Side-chain changes in a nanobody against an Actinomycetes cupin

An arginine stood out in the binding site of this Actinomycetes cupin. It sat on a strand near a patch of nonpolar side chains, offering a binder a positive charge, a long aliphatic stem and a backbone to hydrogen-bond with. All structures and changes in binding described here were predicted, not measured.

Target sequence: MTIHSKSFDEPDERRTPDKTSVDVVKLPGASVARITFQPGWRWSECIRPVVGGDSCQVRHIGTILTGEMEVVHDDGSKARVVPGVAYIIEPGHDAWVVGDEPVVSLEFESHAAEIYAKG

Starting nanobody: QVQLVESGGGMVQPGGSLRLSCAASGFPISEYGMSWVRRAPGKGPEWVSVITYAKGTTSYADSVEGRFTISRDNAKNTLYLQMNSLKPEDTALYYCARFLDVITDYFGYWGQGTQVTVSS

The two are predicted to dock like this:
Amino acid sequence: MTIHSKSFDEPDERRTPDKTSVDVVKLPGASVARITFQPGWRWSECIRPVVGGDSCQVRHIGTILTGEMEVVHDDGSKARVVPGVAYIIEPGHDAWVVGDEPVVSLEFESHAAEIYAKG
Amino acid sequence: QVQLVESGGGMVQPGGSLRLSCAASGFPISEYGMSWVRRAPGKGPEWVSVITYAKGTTSYADSVEGRFTISRDNAKNTLYLQMNSLKPEDTALYYCARFLDVITDYFGYWGQGTQVTVSS
């Protein structure tokens, strides 16, 4: 089969970190996540207690469908990410939901096996 | 330079026990979530266990829960995996890694691994 599709409403994995809901769809050689961040979400408050470190060290590639998010990099630079924007967020950042509306984003990553191999 | 070196693997009979060690250098393991991941022959990587940064909460894959215990010694900068009641299905190359992202289960900074072989 050369066309593969799967609904985020029937994900292969679901994860619920603090103020976060993640629906992961696994496709051949790729993973796509639909992530919902609730108002009050901030990486340093909701995720850091699990993973540690001073800032998020993961490179993100995605787009926002609804809501707005503010991102600050370790160098002090800031950007507001809004619906309709494609983004790359480089390692070394914090981020938070702006306002009272949830943020829904799609993020595109290689399968976990490829991530592990890179170290 | 961040480095993780796994050891303690070996050959063991079904029902046996092994304790894996992971010596970390270049960073204090007390400041990060840590994990064990394994790769069985012909299979992709499988998450085994995590210990969280702040509370030290431990979690395990269903296939190993009740048999394996993750722990760390911050003074020695070393992560451990106690493996009891080993089964042939546990045969794999075992890696330790930093747990970098709970949203995408992203792991980094892993070593060459230590081989565990469970066979009669």
């Amino acid at each position: 089969m050369t066309i593969h599709s799967k609904s985020f409403d029937e994900p292969d994995e679901r994860r619920t970190p603090d103020k976060t809901s993640v629906d992961v769809v696994k496709l051949p050689g790729a993973s796509v996540a639909r992530i919902t961040f609730q108002p009050g979400w901030r990486w340093s408050e909701c995720i850091r207690p699990v993973v540690g470190g001073d800032s998020c060290q993961v490179r993100h590639i995605g787009t926002i469908l609804t809501g707005e998010m503010e991102v600050v990099h370790d160098d002090g630079s800031k950007a507001r990410v809004v619906p309709g924007v494609a983004y790359i967020i480089e390692p070394g950042h914090d981020a938070w939901v702006v306002g009272d509306e949830p943020v829904v984003s799609l993020e595109f990553e290689s399968h976990a096996a490829e991530i592990y191999a890179k170290g | 330079q961040v480095q993780l070196v796994e050891s303690g693997g070996g050959m063991v009979q079904p029902g046996g026990s092994l304790r894996l060690s992971c010596a970390a250098s270049g960073f204090p393991i007390s400041e990060y979530g840590m994990s064990w991941v394994r790769r069985a022959p012909g299979k992709g990587p499988e998450w085994v266990s995590v210990i969280t940064y702040a509370k030290g909460t431990t979690s395990y894959a269903d296939s190993v829960e009740g048999r394996f215990t993750i722990s760390r010694d911050n003074a020695k900068n070393t992560l451990y995996l106690q493996m009891n009641s080993l089964k042939p299905e546990d045969t794999a190359l075992y890696y330790c890694a930093r747990f970098l992202d709970v949203i995408t289960d992203y792991f980094g900074y892993w070593g060459q691994g230590t081989q565990v072989t469970v066979s009669s």

Each mutant was compared with its parent, the best design up to that point.

The first mutant was Y53→M in CDR2. The tyrosine had rested against target P49 and G52, with a backbone hydrogen bond to target V50, near the end of a short helix. Predicted binding placed the mutant below the parent. No reliable pose emerged, but a flexible methionine may have covered the helix end less well than a flat ring.

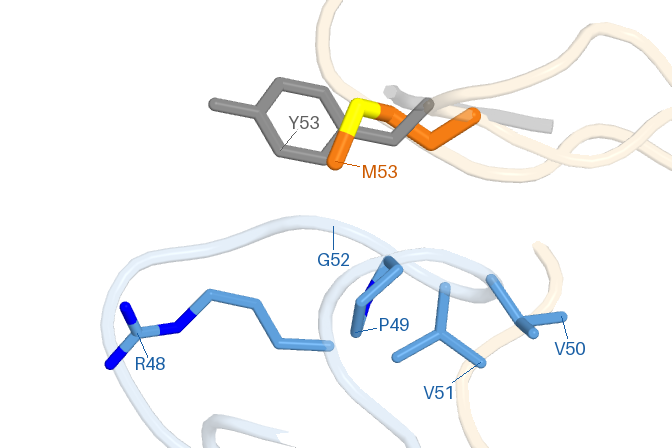
Y53→M beside target R48 to G52, with the old side chain gray, the new one orange and the target residues blue. Each close-up shows one of several predicted models, with close polar atoms joined by dashes; some don't hold up in repeat predictions, and the text doesn't count them.

T52→L + T104→Y replaced a CDR2 threonine lying against target V50 and a CDR3 threonine that only grazed target R15 and E109. As modeled, the pair appeared to impair binding severely. The complex could not be placed with confidence, and the cost could not be divided between the mutations.

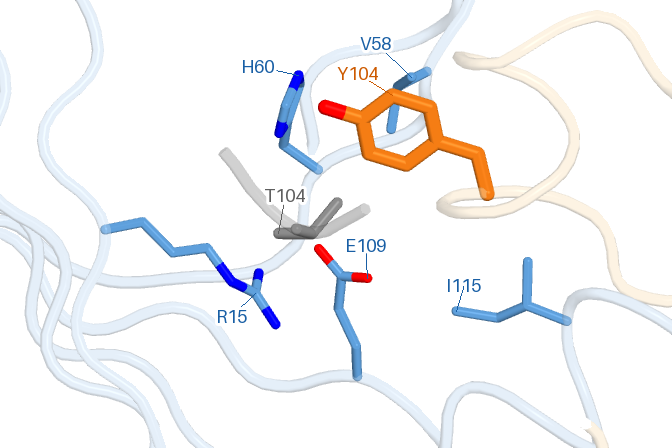
T104→Y, overlaid on the parent's pose, near target R15, V58, H60, E109 and I115.

E31→K reversed the charge of a CDR1 residue whose backbone bonded to that of target G53. Against the parent, it likely tied on predicted binding. Lysine kept the same bond, suggesting that the side chain mattered little here.

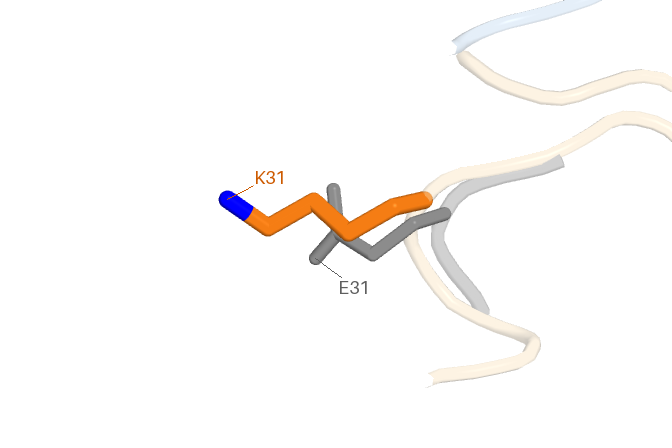
E31→K, with no target residue close enough to draw.

T52→L + Y53→W enlarged neighboring CDR2 residues that together covered target P49, V50 and G52. The nanobody's predicted grip was greatly loosened. There was no trustworthy pose to inspect, though crowding against the helix was a plausible cause.

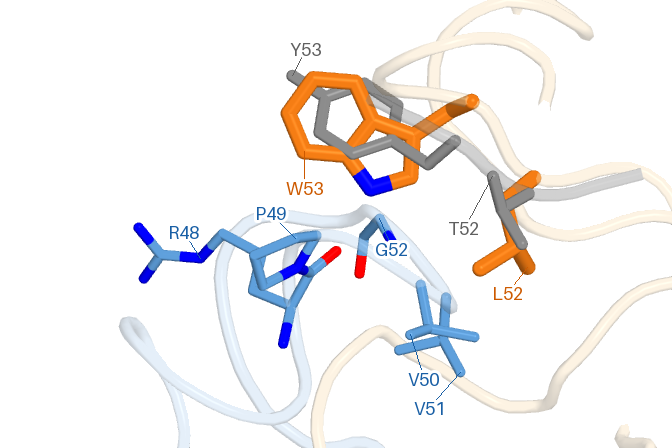
T52→L + Y53→W, overlaid on the parent's pose, beside target R48 to G52.

T52→L + T104→H again changed the threonine on target V50 and the one skimming target R15 and E109. The calculation ranked it below the parent, with its placement uncertain. Every mutant containing T52→L had lost ground, which made the leucine suspect, although it was never tested alone.

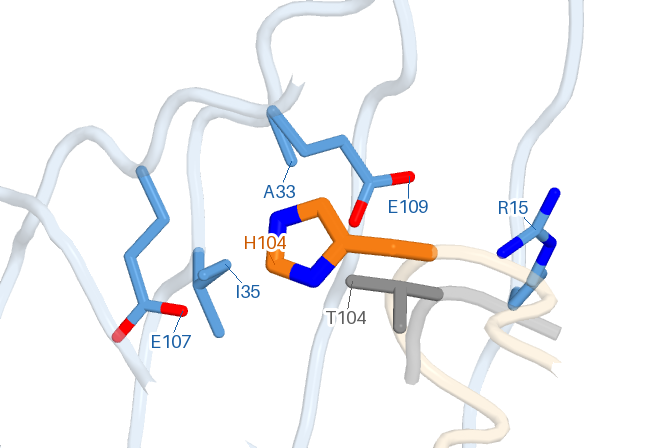
T104→H near target R15, A33, I35, E107 and E109.

T104→D + D105→S + Y106→L rewrote a stretch of CDR3. Beside the lightly engaged T104, binder D105 had formed a salt bridge with target R15 while sitting near the like charge of target E13, and binder Y106 had leaned on target V58. Modeled binding appeared much weaker. With no dependable pose, the contacts could not explain why.

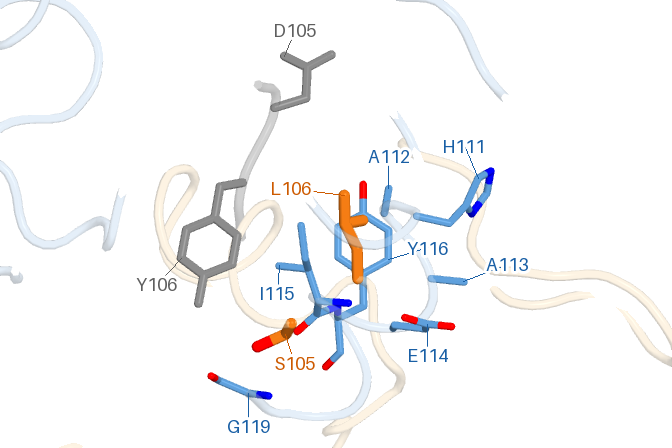
D105→S and Y106→L, overlaid on the parent's pose, near target H111 to Y116 and G119.

Y32→L + A54→F + T104→W touched every CDR. The tyrosine had lain on target G53, the alanine had contacted target P49 and bonded to its backbone, and the threonine had hardly reached the target. This mutant likely won on predicted binding, and it became the parent.

Binder W104 spread across target strand residues S31 to A33 and E107 to E109, hydrogen-bonding to E107. F54 kept the alanine's contacts, while L32 only brushed the target. Binder R98 gained a hydrogen bond to the backbone of target G52, and binder Y106 reached target E109 and the backbone of S110. The indole's broad coverage was a tempting explanation, but no single mutation could be credited.

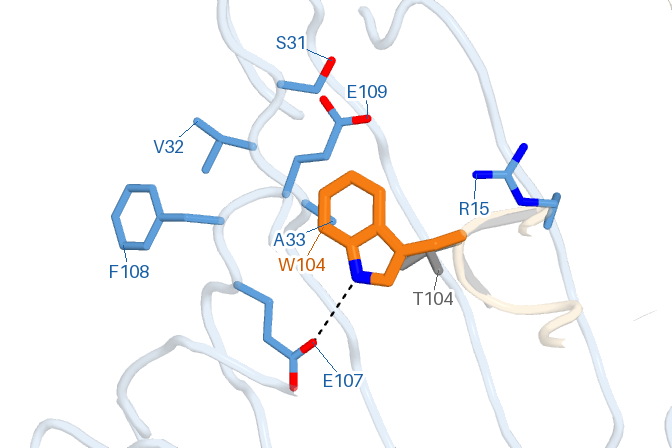
T104→W with target R15, S31 to A33 and E107 to E109.

E31→D + T52→N + D105→N made polar swaps at the backbone link to target G53, the contact with target V50 and the salt bridge to target R15. The computed hold on the target slackened sharply, and no convincing pose was found. Position 52 was again involved, though the other mutations could have contributed.

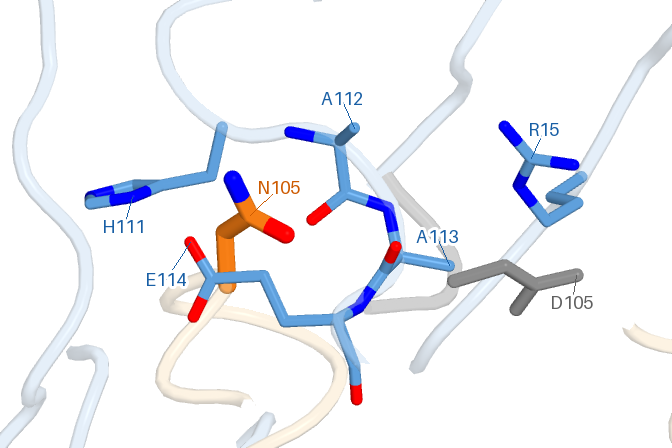
D105→N, overlaid on the parent's pose, near target R15 and H111 to E114.

D105→M, on its own, replaced the aspartate that had lain against target R15 and paired with its charge. The prediction put it far above the parent, and it was carried forward. Methionine still touched the arginine, without a salt bridge, while binder F99 gained contact with target V51 and binder Y106 with target Y116. A nonpolar chain probably suited the arginine's stem while avoiding the cost of stripping water from a carboxylate.

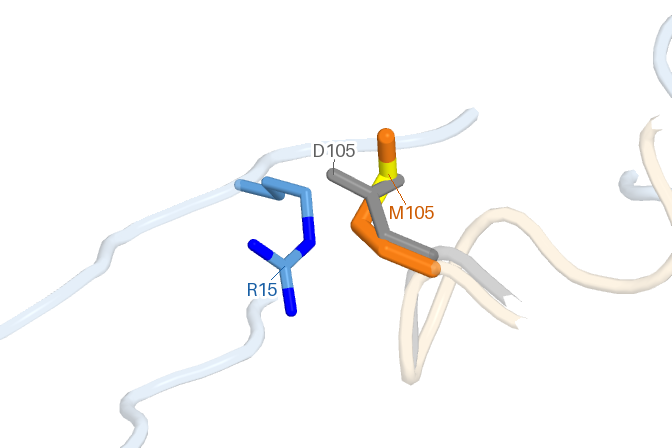
D105→M beside target R15.

E31→K + L32→Y + F54→A combined the charge reversal with a return to two starting residues. The glutamate had bonded to target G53, the leucine had skimmed target V51 to G53, and the phenylalanine had sat on target P49. In the model, binding appeared essentially unaffected, so the parent stayed. The backbone bonds persisted, binder Y32 settled back on target G53, and binder Y106 lost target Y116. Neither L32 nor F54 seemed essential.

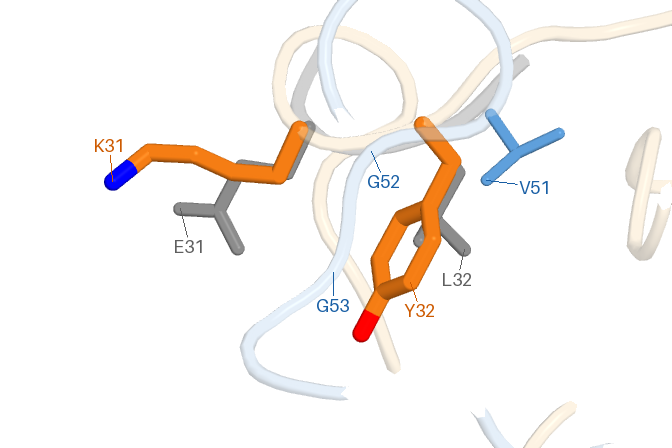
E31→K and L32→Y near target V51, G52 and G53.

V102→P + Y106→K returned to CDR3. The valine had touched target P17 and I47 and made a backbone hydrogen bond to target R15, and the tyrosine had contacted target V58, E109, I115 and Y116. The pair likely beat the parent on predicted binding and took its place.

Proline kept the valine's packing but not its hydrogen bond, and binder I103 lost target I47. Lysine stayed on target V58 and formed a salt bridge with target E109. That charge pairing, a stiffer loop or both may have outweighed the lost contacts.

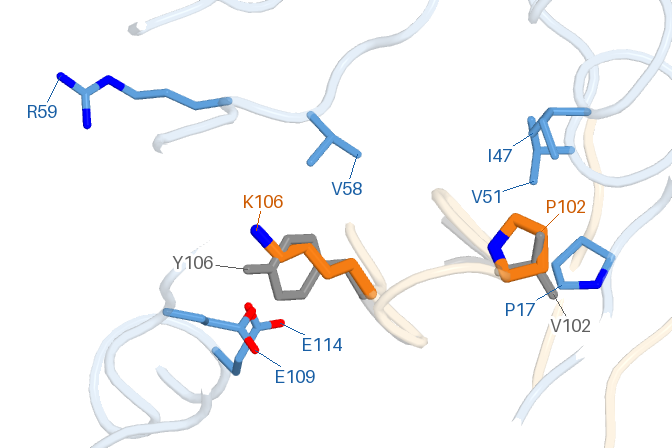
V102→P + Y106→K among target residues including P17, I47, V58 and E109.

Y53→V + P102→L replaced the proline on target P17 and I47, along with the tyrosine that covered target P49 and G52 and now bonded to the backbones of P49 and V50. The expected grip became far looser. Valine lost both the packing and the bond to target P49. Leucine traded target I47 for V50 and regained the bond to R15. Uncovering the helix end probably contributed, although either mutation could have been costly.

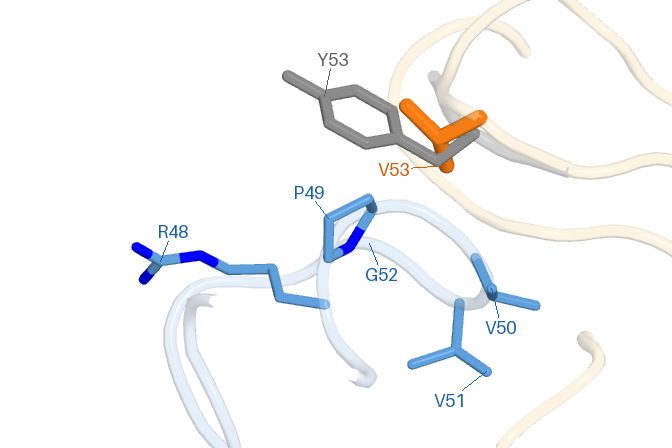
Y53→V beside target R48 to G52.

G33→V + Y53→I + F54→I put β-branched residues at positions whose backbones had bonded to target V51, V50 and P49. Computed binding fell far below the parent's. Binder V33 kept its bond and touched target V51, but I53 retained only target G52, I54 made no stable contact, and binder T52 came off target V50. Branching so near the main chain may have disturbed the close backbone fit.

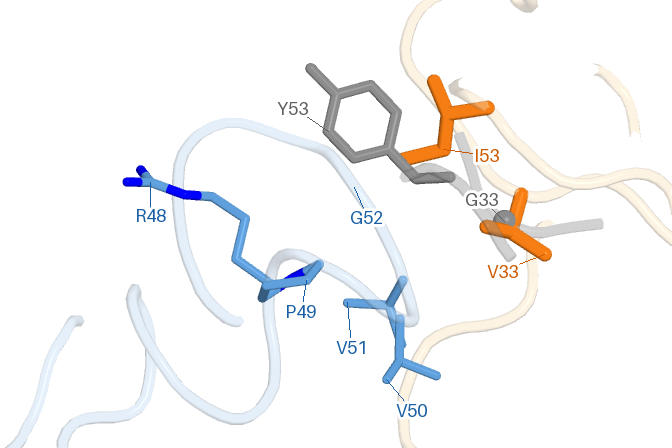
G33→V and Y53→I beside target R48 to G52.

E31→K + W104→T changed a glutamate now only grazing target G52 and G53, and the tryptophan spanning target S31 to A33 and E107 to E109. Modeled binding appeared about the same, and the parent was kept. Threonine made only glancing contacts, but binder L100 picked up target V58, and binder I103 gained target P17 and I47. The loop may have resettled to compensate, so the tryptophan seemed dispensable in this background.

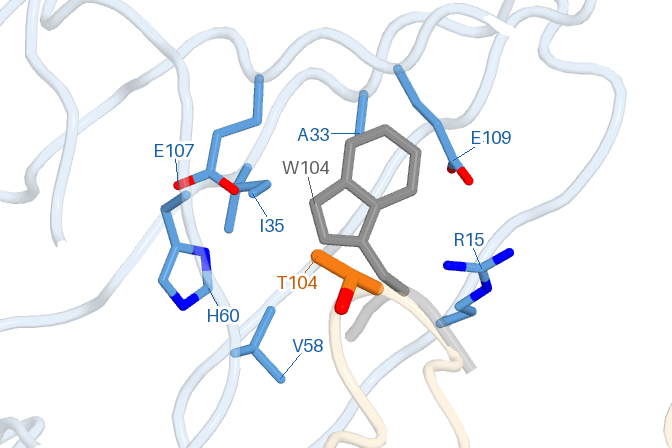
W104→T among target residues including R15, A33, V58, E107 and E109.

Y53→F + P102→I + I103→W altered the ring on target P49 and G52, the proline on target P17 and I47, and an isoleucine nestled among target T20, V22, I35 and F37. Against the parent, it likely lost on predicted binding.

Phenylalanine preserved the tyrosine's contacts and added target R48, while I102 added target R15. W103 kept the isoleucine's partners, reached target I47 and H60, and hydrogen-bonded to target E107. However, binder W104 lost its own bond to E107, R98 lost its bond to target G52, and K106 left target V58. The added bulk may have displaced its neighbors.

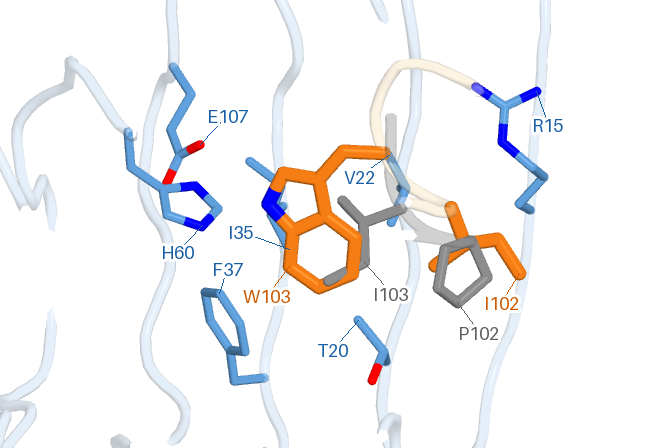
P102→I and I103→W with target R15, T20, V22, I35, F37, H60 and E107.

Y53→G removed the side chain lying over target P49 and G52. The predicted grip weakened greatly. Glycine retained only the backbone bond to target V50, and a new bond from binder R98 to the backbone of target V51 evidently did not compensate. Lost packing and a floppier CDR2 were the likely reasons.

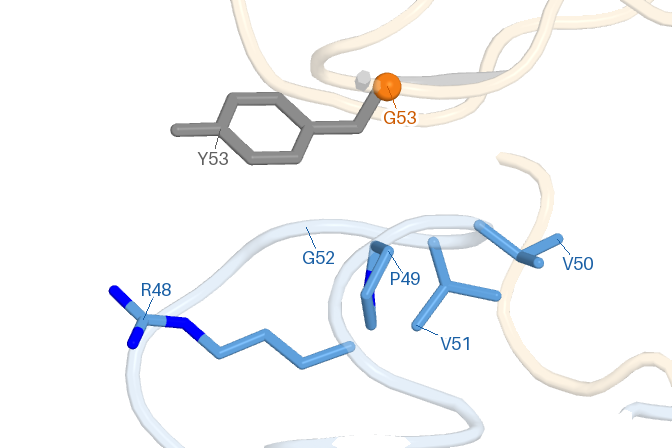
Y53→G beside target R48 to G52.

The best design overall carried Y32→L + A54→F + V102→P + T104→W + D105→M + Y106→K. It ranked far above the start in predicted binding, with a confidently modeled interface.

Final nanobody: QVQLVESGGGMVQPGGSLRLSCAASGFPISELGMSWVRRAPGKGPEWVSVITYFKGTTSYADSVEGRFTISRDNAKNTLYLQMNSLKPEDTALYYCARFLDPIWMKFGYWGQGTQVTVSS

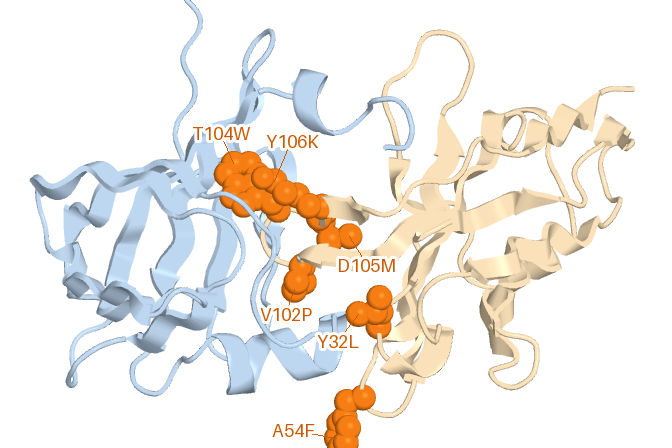
The final complex, with the target pale blue, the nanobody pale orange and the side chains that differ from the start as orange spheres.

Against this cupin, the predictions favored a close backbone fit to target P49 to V51, made by binder G33, Y53 and residue 54, with T52 and F99 packed alongside. In CDR3 they favored isoleucine at 103 on the nonpolar strand patch, proline at 102 together with lysine at 106 near target E109, and, most clearly, methionine over aspartate at 105 against target R15. Binder positions 31, 32, 54 and 104 each tolerated quite different side chains.

The predictions argued against losing the aromatic ring at binder position 53. On the weaker evidence of combined mutations, they also disfavored replacing T52, adding β-branched residues against the helix end, and putting more bulk at 102 and 103.